This site on the UPF0235 protein Mthe_1512 from Methanothrix poses a mixed chemical problem: a binder must cover nonpolar helical surface while accommodating charged side chains and exposed backbone, which are costly to strip of water. The binder here is a nanobody, with three binding loops, CDR1 to CDR3.

Target sequence: MKSLIVNFLSQCCEYAVVKTLDDAIERHPDGVVLHIDVIPGSSELVVPAGFNAWRGSIEVRLTERADKGKANRQLLQEISRAFGLTQGDVEIMSGHRSQRKVVLMRGIDAESVLAALRRSIR

Starting nanobody: QVQLVESGGGLVQAGDSLRLSCAASGRTVGIAELGWFRQAPGKERERVASISWIGNSTDYADSVKGRFTISRDNAKRTLYLQMNTLKPEDTAVYYCAAERFSGEWYWGQGTQVTVSS

The predicted pose of the binder on its target:
């Protein structure tokens, strides 16, 4: 009886719509779009920090605070460093004032991005 | 970039256990895998064990399966290699390594492990 109740609650909460890493990545004519959840003001810079299966997004921990665009500038810098791109090749397409970001990476292919993230997160 | 420092090497007897540690510092951005490699005198460096950066996927060389365990403590930014049932053939310099998204590997300085009969 106790086990059945716990299993039911787990299934209701844990098995709702679950996304995969493929859902965090979209092809774009100029490159790849990446869906990101940002945790600003963290004690550590971690890129990637995980995967959010509910949203289908890559988690990123930044040390800059969400203040005057500081976290956004750090995000673009660290994404460009992670993937070997210049800062001009990485831009926020949407979510400038949200922890949920949509980021375009120019001049890189989706297969390469997906392969790198899978090795890191699996 | 990332800096890796190994510790825990030394001289032990066959059958003993030893735990290696690797402290990671610097920028931990765009890392795909962490691993332990070893190089015995006159031999090529070989992969011993690897683990994904933040996941739990591991891989082991056949010669160490069942005896060695790779693990990670993310809070301490430390990678471990637990080495059980050591053999003279395990004598080598052991290196901590990190593979970037580019496929480039960064290496620590190495720590000597010597197993006597």
């Amino acid at each position: 009886m106790k086990s059945l109740i716990v299993n039911f609650l787990s299934q209701c909460c844990e098995y709702a719509v679950v996304k995969t890493l493929d859902d965090a990545i979209e092809r774009h004519p100029d490159g790849v779009v990446l869906h990101i959840d940002v945790i600003p003001g963290s004690s550590e810079l971690v890129v990637p920090a995980g995967f959010n299966a509910w949203r289908g997004s890559i988690e990123v921990r930044l040390t800059e605070r969400a203040d005057k665009g500081k976290a956004n500038r750090q995000l673009l810098q660290e994404i460009s460093r992670a993937f070997g791109l210049t800062q001009g090749d990485v831009e926020i397409m949407s979510g400038h004032r949200s922890q949920r970001k949509v980021v375009l990476m120019r001049g890189i292919d989706a297969e390469s991005v997906l392969a790198a993230l899978r090795r890191s997160i699996r | 970039q990332v800096q890796l420092v190994e510790s825990g090497g030394g001289l032990v007897q066959a059958g003993d256990s030893l735990r290696l540690s690797c402290a990671a510092s610097g920028r931990t951005v765009g890392i795909a895998e962490l691993g332990w490699f070893r190089q015995a005198p006159g031999k090529e460096r070989e992969r011993v064990a690897s683990i994904s950066w933040i996941g739990n996927s591991t891989d082991y060389a056949d010669s160490v399966k069942g005896r060695f365990t790779i693990s990670r403590d993310n809070a301490k930014r430390t990678l471990y290699l637990q080495m059980n049932t050591l053999k003279p053939e395990d004598t080598a310099v052991y290196y901590c390594a990190a593979e970037r998204f580019s496929g480039e590997w960064y290496w620590g300085q190495g720590t000597q492990v010597t197993v006597s009969s």

All structures and effects come from computation, and none from experiment. Numbering is sequential along each chain and follows no antibody scheme. Mutations are always in the nanobody, and target residues are marked as such. Each design is made from, and compared with, the reference, meaning the best design so far.

## Design 1: position 27

Arg27Ser removes a CDR1 arginine that forms a salt bridge with target Glu78 but also lies against target Arg81. Predicted affinity increases, and this becomes the reference. Ser27 makes no steady contact, so relief of charge repulsion may outweigh the lost bridge, although contacts also shift in all three loops.

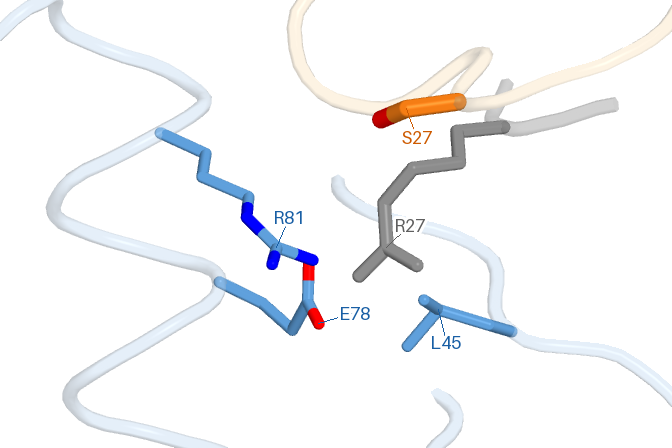
Arg27Ser near target Leu45, Glu78 and Arg81, with the old side chain gray, the new orange and the target blue. Only one of the repeated predictions is pictured each time, with dashes for its possible hydrogen bonds; the text goes by what most predictions agree on, which may be fewer bonds.

## Design 2: positions 52 and 101

Ser52Asn/Phe101Gly alters a CDR2 serine touching target Arg122 and a CDR3 ring seated among target Pro48, Ala82, Phe83, Ala116, Leu117 and Ser120. Predicted affinity decreases sharply, and no reliable binding arrangement emerges. Emptying that hydrophobic pocket is probably costly, but either mutation could be responsible.

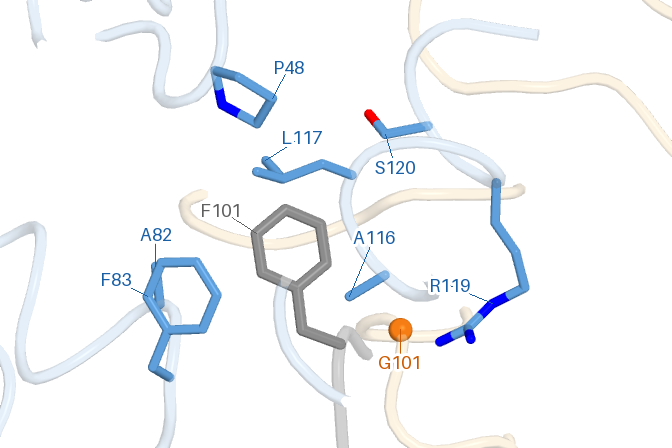
Phe101Gly, overlaid on the reference pose, among target Pro48, Phe83 and Leu117.

## Design 3: position 52

Ser52Ile changes only the serine beside target Arg122. The result is a far poorer predicted binder that cannot be placed with confidence. A branched, nonpolar group probably crowds the end of the target chain.

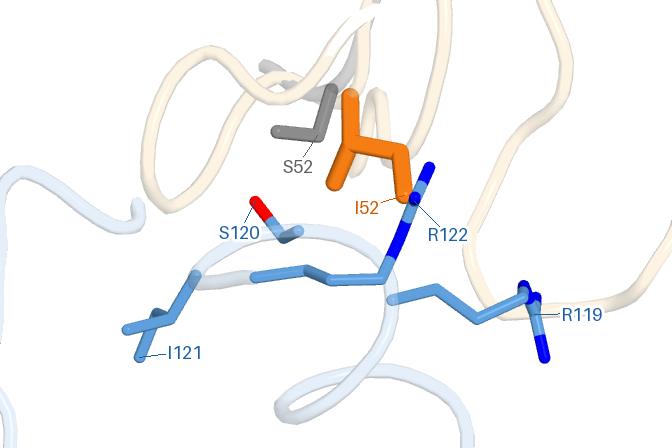
Ser52Ile in the reference pose, near target Ser120 and Arg122.

## Design 4: positions 57 and 100

Ser57Gln/Arg100Trp replaces a CDR2 serine hydrogen-bonded to target Arg122 and a CDR3 arginine bonded to the backbone of target Arg81. The pair is predicted to be very damaging. Gln57 still touches target Arg122 and Trp100 keeps a backbone bond to target Arg119, but both side-chain hydrogen bonds disappear, which may explain the loss.

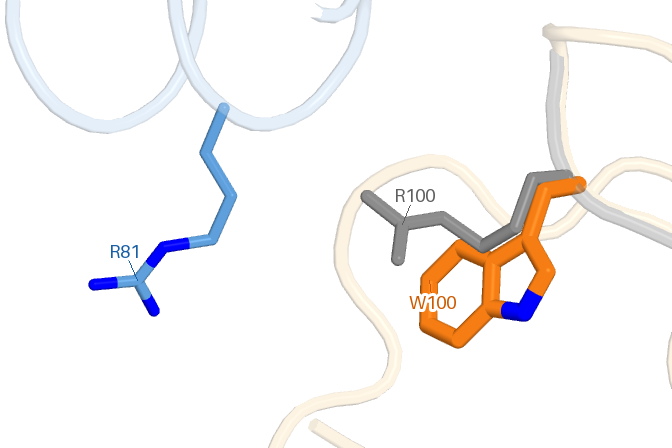
Arg100Trp beside target Arg81.

## Design 5: position 100

Arg100Gln alone shortens the arginine that bonds to target Arg81 and Arg119. Predicted affinity decreases. Gln100 has no lasting contact, and CDR2 contacts rearrange. Arginine's reach and hydrogen-bond donors seem to suit the target backbone here.

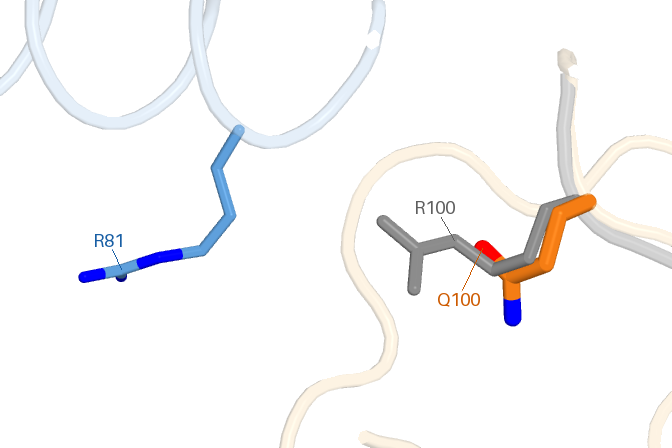
Arg100Gln beside target Arg81.

## Design 6: positions 30 and 101

Gly30Ala/Phe101Tyr adds a methyl where CDR1 pairs backbones with target Val47, and a hydroxyl to the ring in the pocket. Predicted affinity decreases greatly. The nanobody sits differently, with Ala30 bonding to the backbone of target Phe83 and Tyr101 against target Ala115, Ala116 and Arg119. Either addition may be too much for the original fit.

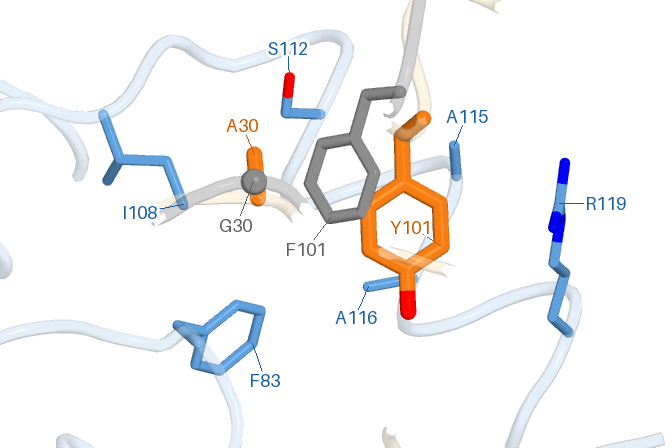
Gly30Ala/Phe101Tyr near target Phe83, Ala115 and Arg119, with the old binder laid onto the new pose.

## Design 7: positions 30 and 52

Gly30Lys/Ser52Arg puts long cations in place of small residues contacting target Val47 and Arg122. This is a much poorer predicted binder, with no dependable pose. Crowding and repulsion from the target's arginines are both plausible.

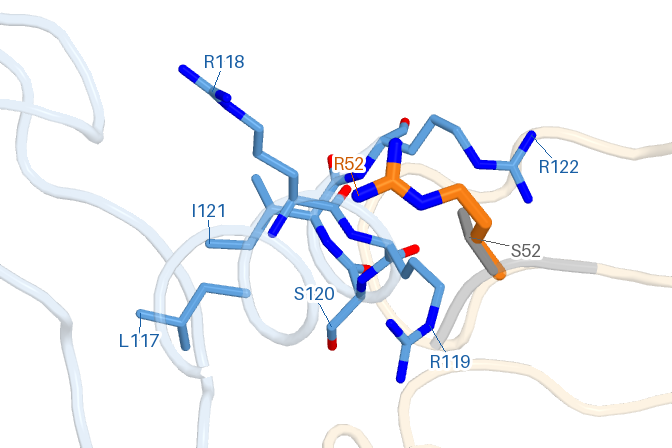
Ser52Arg in the reference pose, near target Arg118, Arg119 and Arg122.

## Design 8: positions 33 and 54

Glu33Ile/Ile54Leu removes a CDR1 salt bridge to target Arg122 and reshapes a CDR2 side chain lying on target Pro48, Ala49 and Ile121. The pair is predicted to be advantageous and joins Ser27 in the reference. Ile33 rests against target Arg119. Leu54 retains target Ala49, Ile121 and a backbone bond to target Ser120, while the binder's Trp53 regains packing on target Pro48 and its own backbone bond to that serine. Added nonpolar contact or a better seated CDR2 may be responsible, but neither mutation is tested alone.

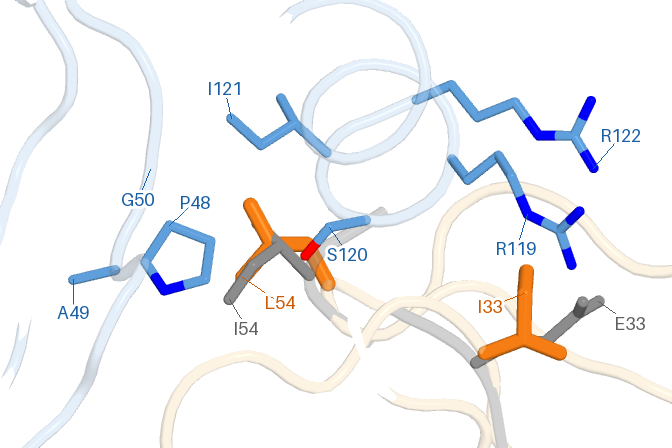
Glu33Ile/Ile54Leu with target Ala49, Arg119, Ile121 and Arg122.

## Design 9: position 29

Val29Leu enlarges a CDR1 residue nestled among target Leu45, Val47, Glu78 and Ala82. Predicted affinity decreases steeply. Leu29 trades target Ala82 for Arg81, which hints at a poorer fit but hardly explains so large an effect.

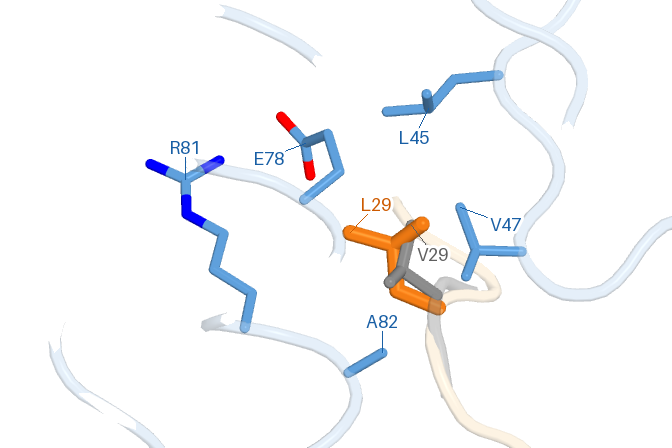
Val29Leu among target Leu45, Val47, Glu78, Arg81 and Ala82.

## Design 10: position 53

Trp53Leu removes an indole that covers target Pro48 and Ser120 and hydrogen-bonds to the proline's backbone. The mutation is predicted to be severely damaging. Leu53 only grazes target Ser120, suggesting that the broad ring, its NH donor or both are needed.

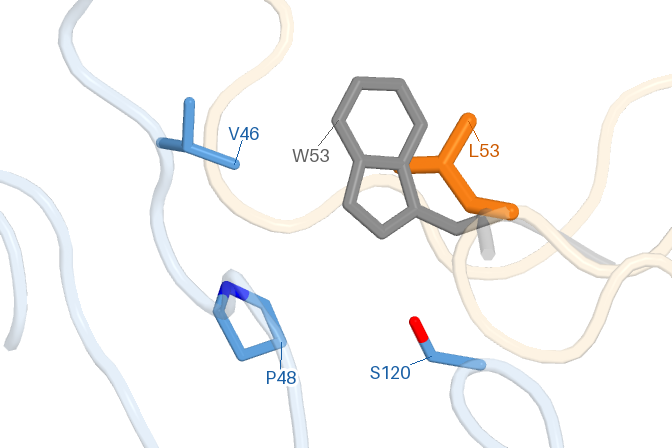
Trp53Leu near target Val46, Pro48 and Ser120.

## Design 11: positions 52 and 53

Ser52Glu/Trp53Phe changes the serine, now bonded to the backbone of target Arg122, and the indole on target Pro48. A far poorer predicted binder results, its placement uncertain. Phenylalanine lacks the indole's donor and glutamate may be too large, though their effects cannot be separated.

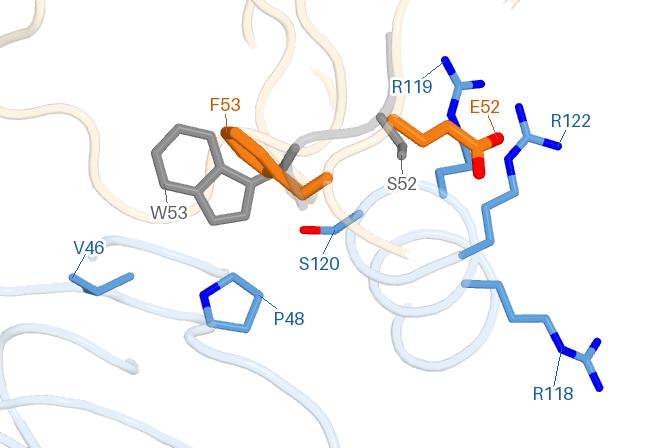
Ser52Glu/Trp53Phe in the reference pose, near target Pro48, Ser120 and Arg122.

## Design 12: position 101

Phe101Val shrinks the ring that contacts target Phe83, Leu117 and their neighbours. Predicted affinity decreases drastically, and no convincing complex forms. Hydrophobicity alone appears insufficient, since valine is probably too short to fill the pocket.

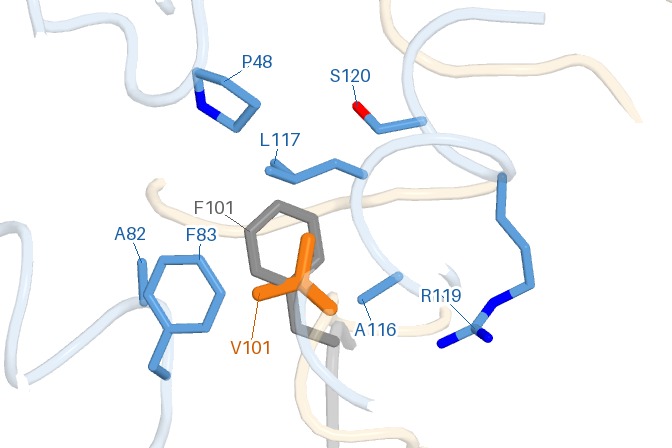
Phe101Val among target Pro48, Phe83 and Leu117.

## Design 13: positions 32 and 52

Ala32Ser/Ser52Phe alters a CDR1 alanine against target Arg119 and Ser120, and the serine bonded to target Arg122. Together they are predicted to be highly damaging, leaving the pose unresolved. As with isoleucine, bulk at position 52 is a likely cause.

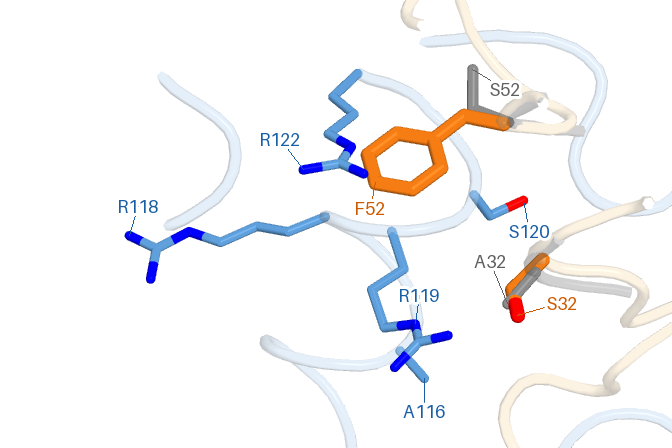
Ala32Ser/Ser52Phe in the reference pose, near target Arg119, Ser120 and Arg122.

## Design 14: positions 54 and 99

Leu54Pro/Glu99His replaces the leucine whose backbone bonds to target Ser120 and the CDR3 glutamate paired with target Arg119. Predicted affinity decreases sharply, with no trustworthy pose. Proline may distort the backbone pairing, while histidine gives up the salt bridge's negative charge.

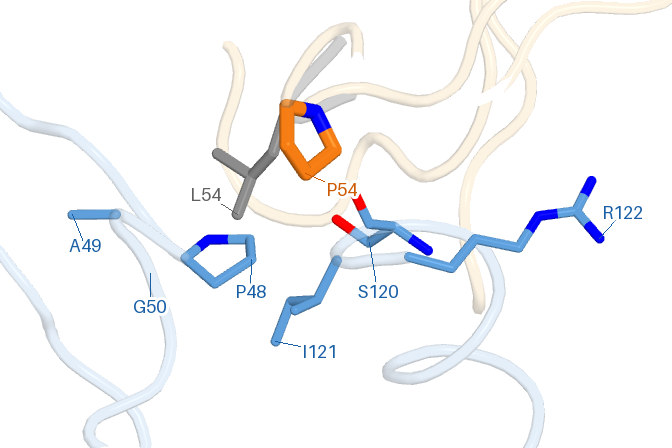
Leu54Pro in the reference pose, near target Ala49, Ser120 and Ile121.

## Design 15: positions 30 and 56

Gly30His/Asn56Tyr substitutes rings for the glycine bonded to target Val47 and a CDR2 asparagine touching target Arg122. The design is a much poorer predicted binder and has no well-defined position. Limited room at position 30 would fit the earlier results, but that change is never isolated.

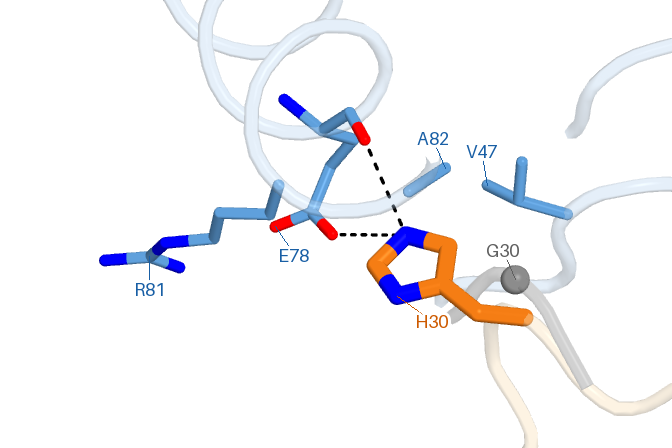
Gly30His near target Val47, Glu78 and Ala82.

## Design 16: position 54

Leu54His puts a polar ring where leucine meets target Ala49 and Ile121. Predicted affinity decreases greatly. His54 keeps those contacts and bonds to the backbone of target Pro48, but the binder's Trp53 loses its hold on that proline. The new bond seems to displace a more valuable interaction.

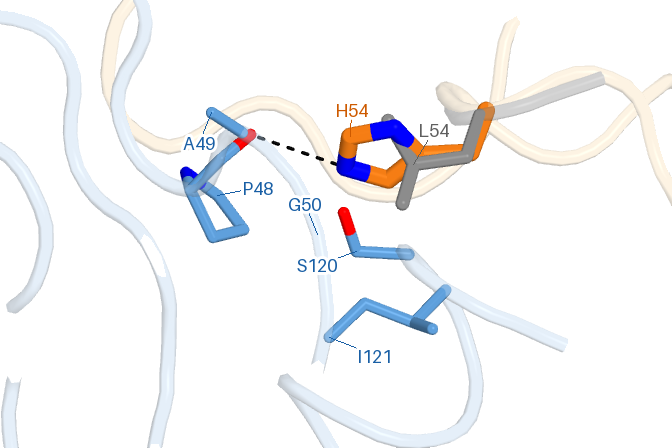
Leu54His with target Pro48, Ala49 and Ile121.

## Design 17: positions 29 and 33

Val29Glu/Ile33Leu changes the valine beside target Leu45, Val47 and Glu78, and the isoleucine on target Arg119. The combination is predicted to be very damaging, and its contacts cannot be assigned. A carboxylate in nonpolar surroundings, next to another acid, is the likelier cause.

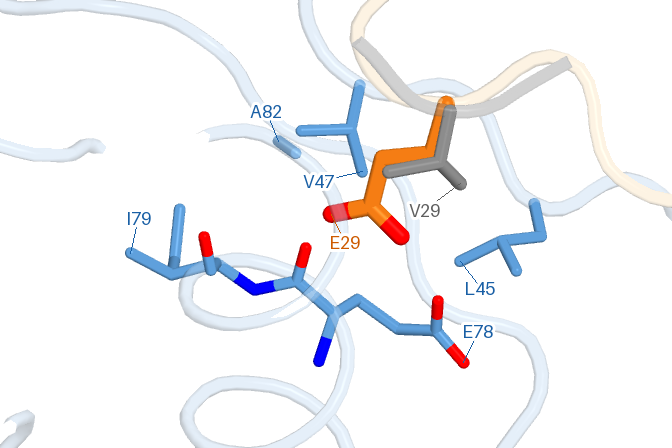
Val29Glu in the reference pose, near target Leu45, Val47 and Glu78.

## Design 18: position 31

Ile31Val trims a CDR1 residue whose backbone bonds to target Ser120. It is predicted to be tolerated, with essentially no change, and the reference keeps isoleucine. The bond persists, presumably because it depends little on the side chain.

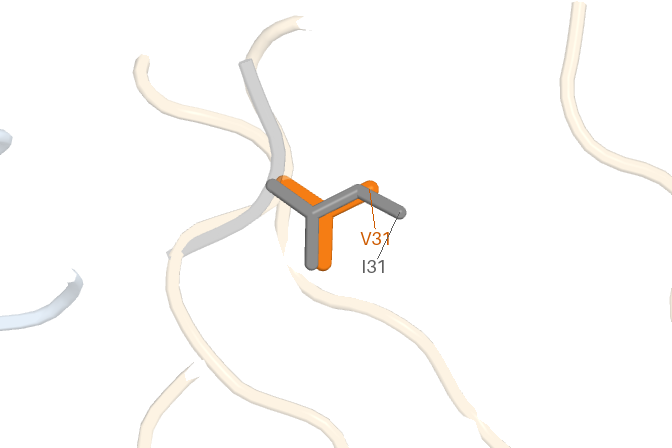
Ile31Val, with no target residue close enough to draw.

## Design 19: positions 52 and 54

Ser52Leu/Leu54Phe enlarges the serine at target Arg122 and the leucine on target Ala49 and Ile121. Predicted affinity decreases steeply, and no credible pose is found. Crowding around CDR2 is again plausible.

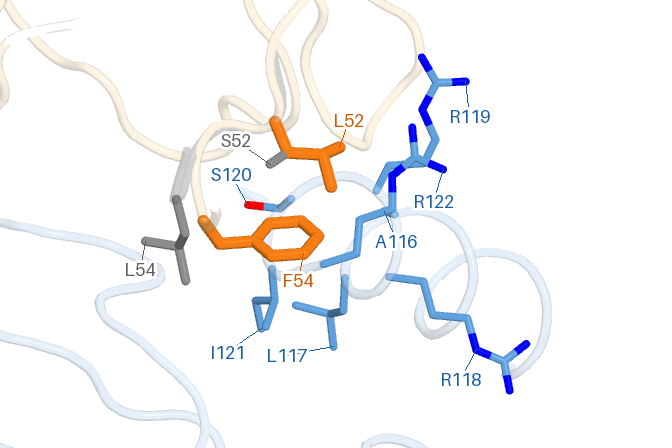
Ser52Leu/Leu54Phe in the reference pose, near target Ser120, Ile121 and Arg122.

## What the site asks of a binder

The best design is design 8, carrying Arg27Ser/Glu33Ile/Ile54Leu. It is a far better predicted binder than the start, with a confidently modelled interface.

Final nanobody: QVQLVESGGGLVQAGDSLRLSCAASGSTVGIAILGWFRQAPGKERERVASISWLGNSTDYADSVKGRFTISRDNAKRTLYLQMNTLKPEDTAVYYCAAERFSGEWYWGQGTQVTVSS

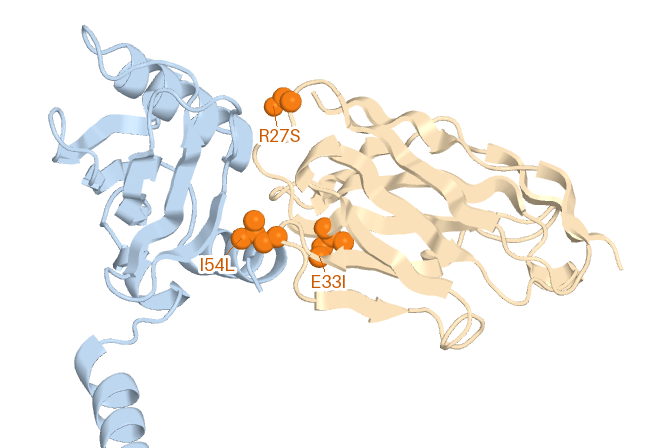
The final complex, with the target pale blue, the binder pale orange and the mutated side chains as orange spheres.

The predictions favor closely fitted hydrophobic side chains: Phe101 in the pocket around target Phe83 and Leu117, Trp53 on target Pro48, Val29 against target Leu45 and Val47, and an aliphatic residue at 54. Around them lie hydrogen bonds to the backbone of target Val47, Pro48, Ser120 and Arg122, with the binder's Arg100 reaching the backbone of target Arg81 and its Glu99 pairing with target Arg119.

Not every salt bridge is worth keeping, as serine is preferred to arginine at binder position 27, and isoleucine at 33 is favored together with leucine at 54. The predictions argue against enlarging the binder's Ser52 and, less certainly, Gly30, against lengthening Val29, against a polar ring at 54, and against replacing either aromatic anchor with a smaller aliphatic group.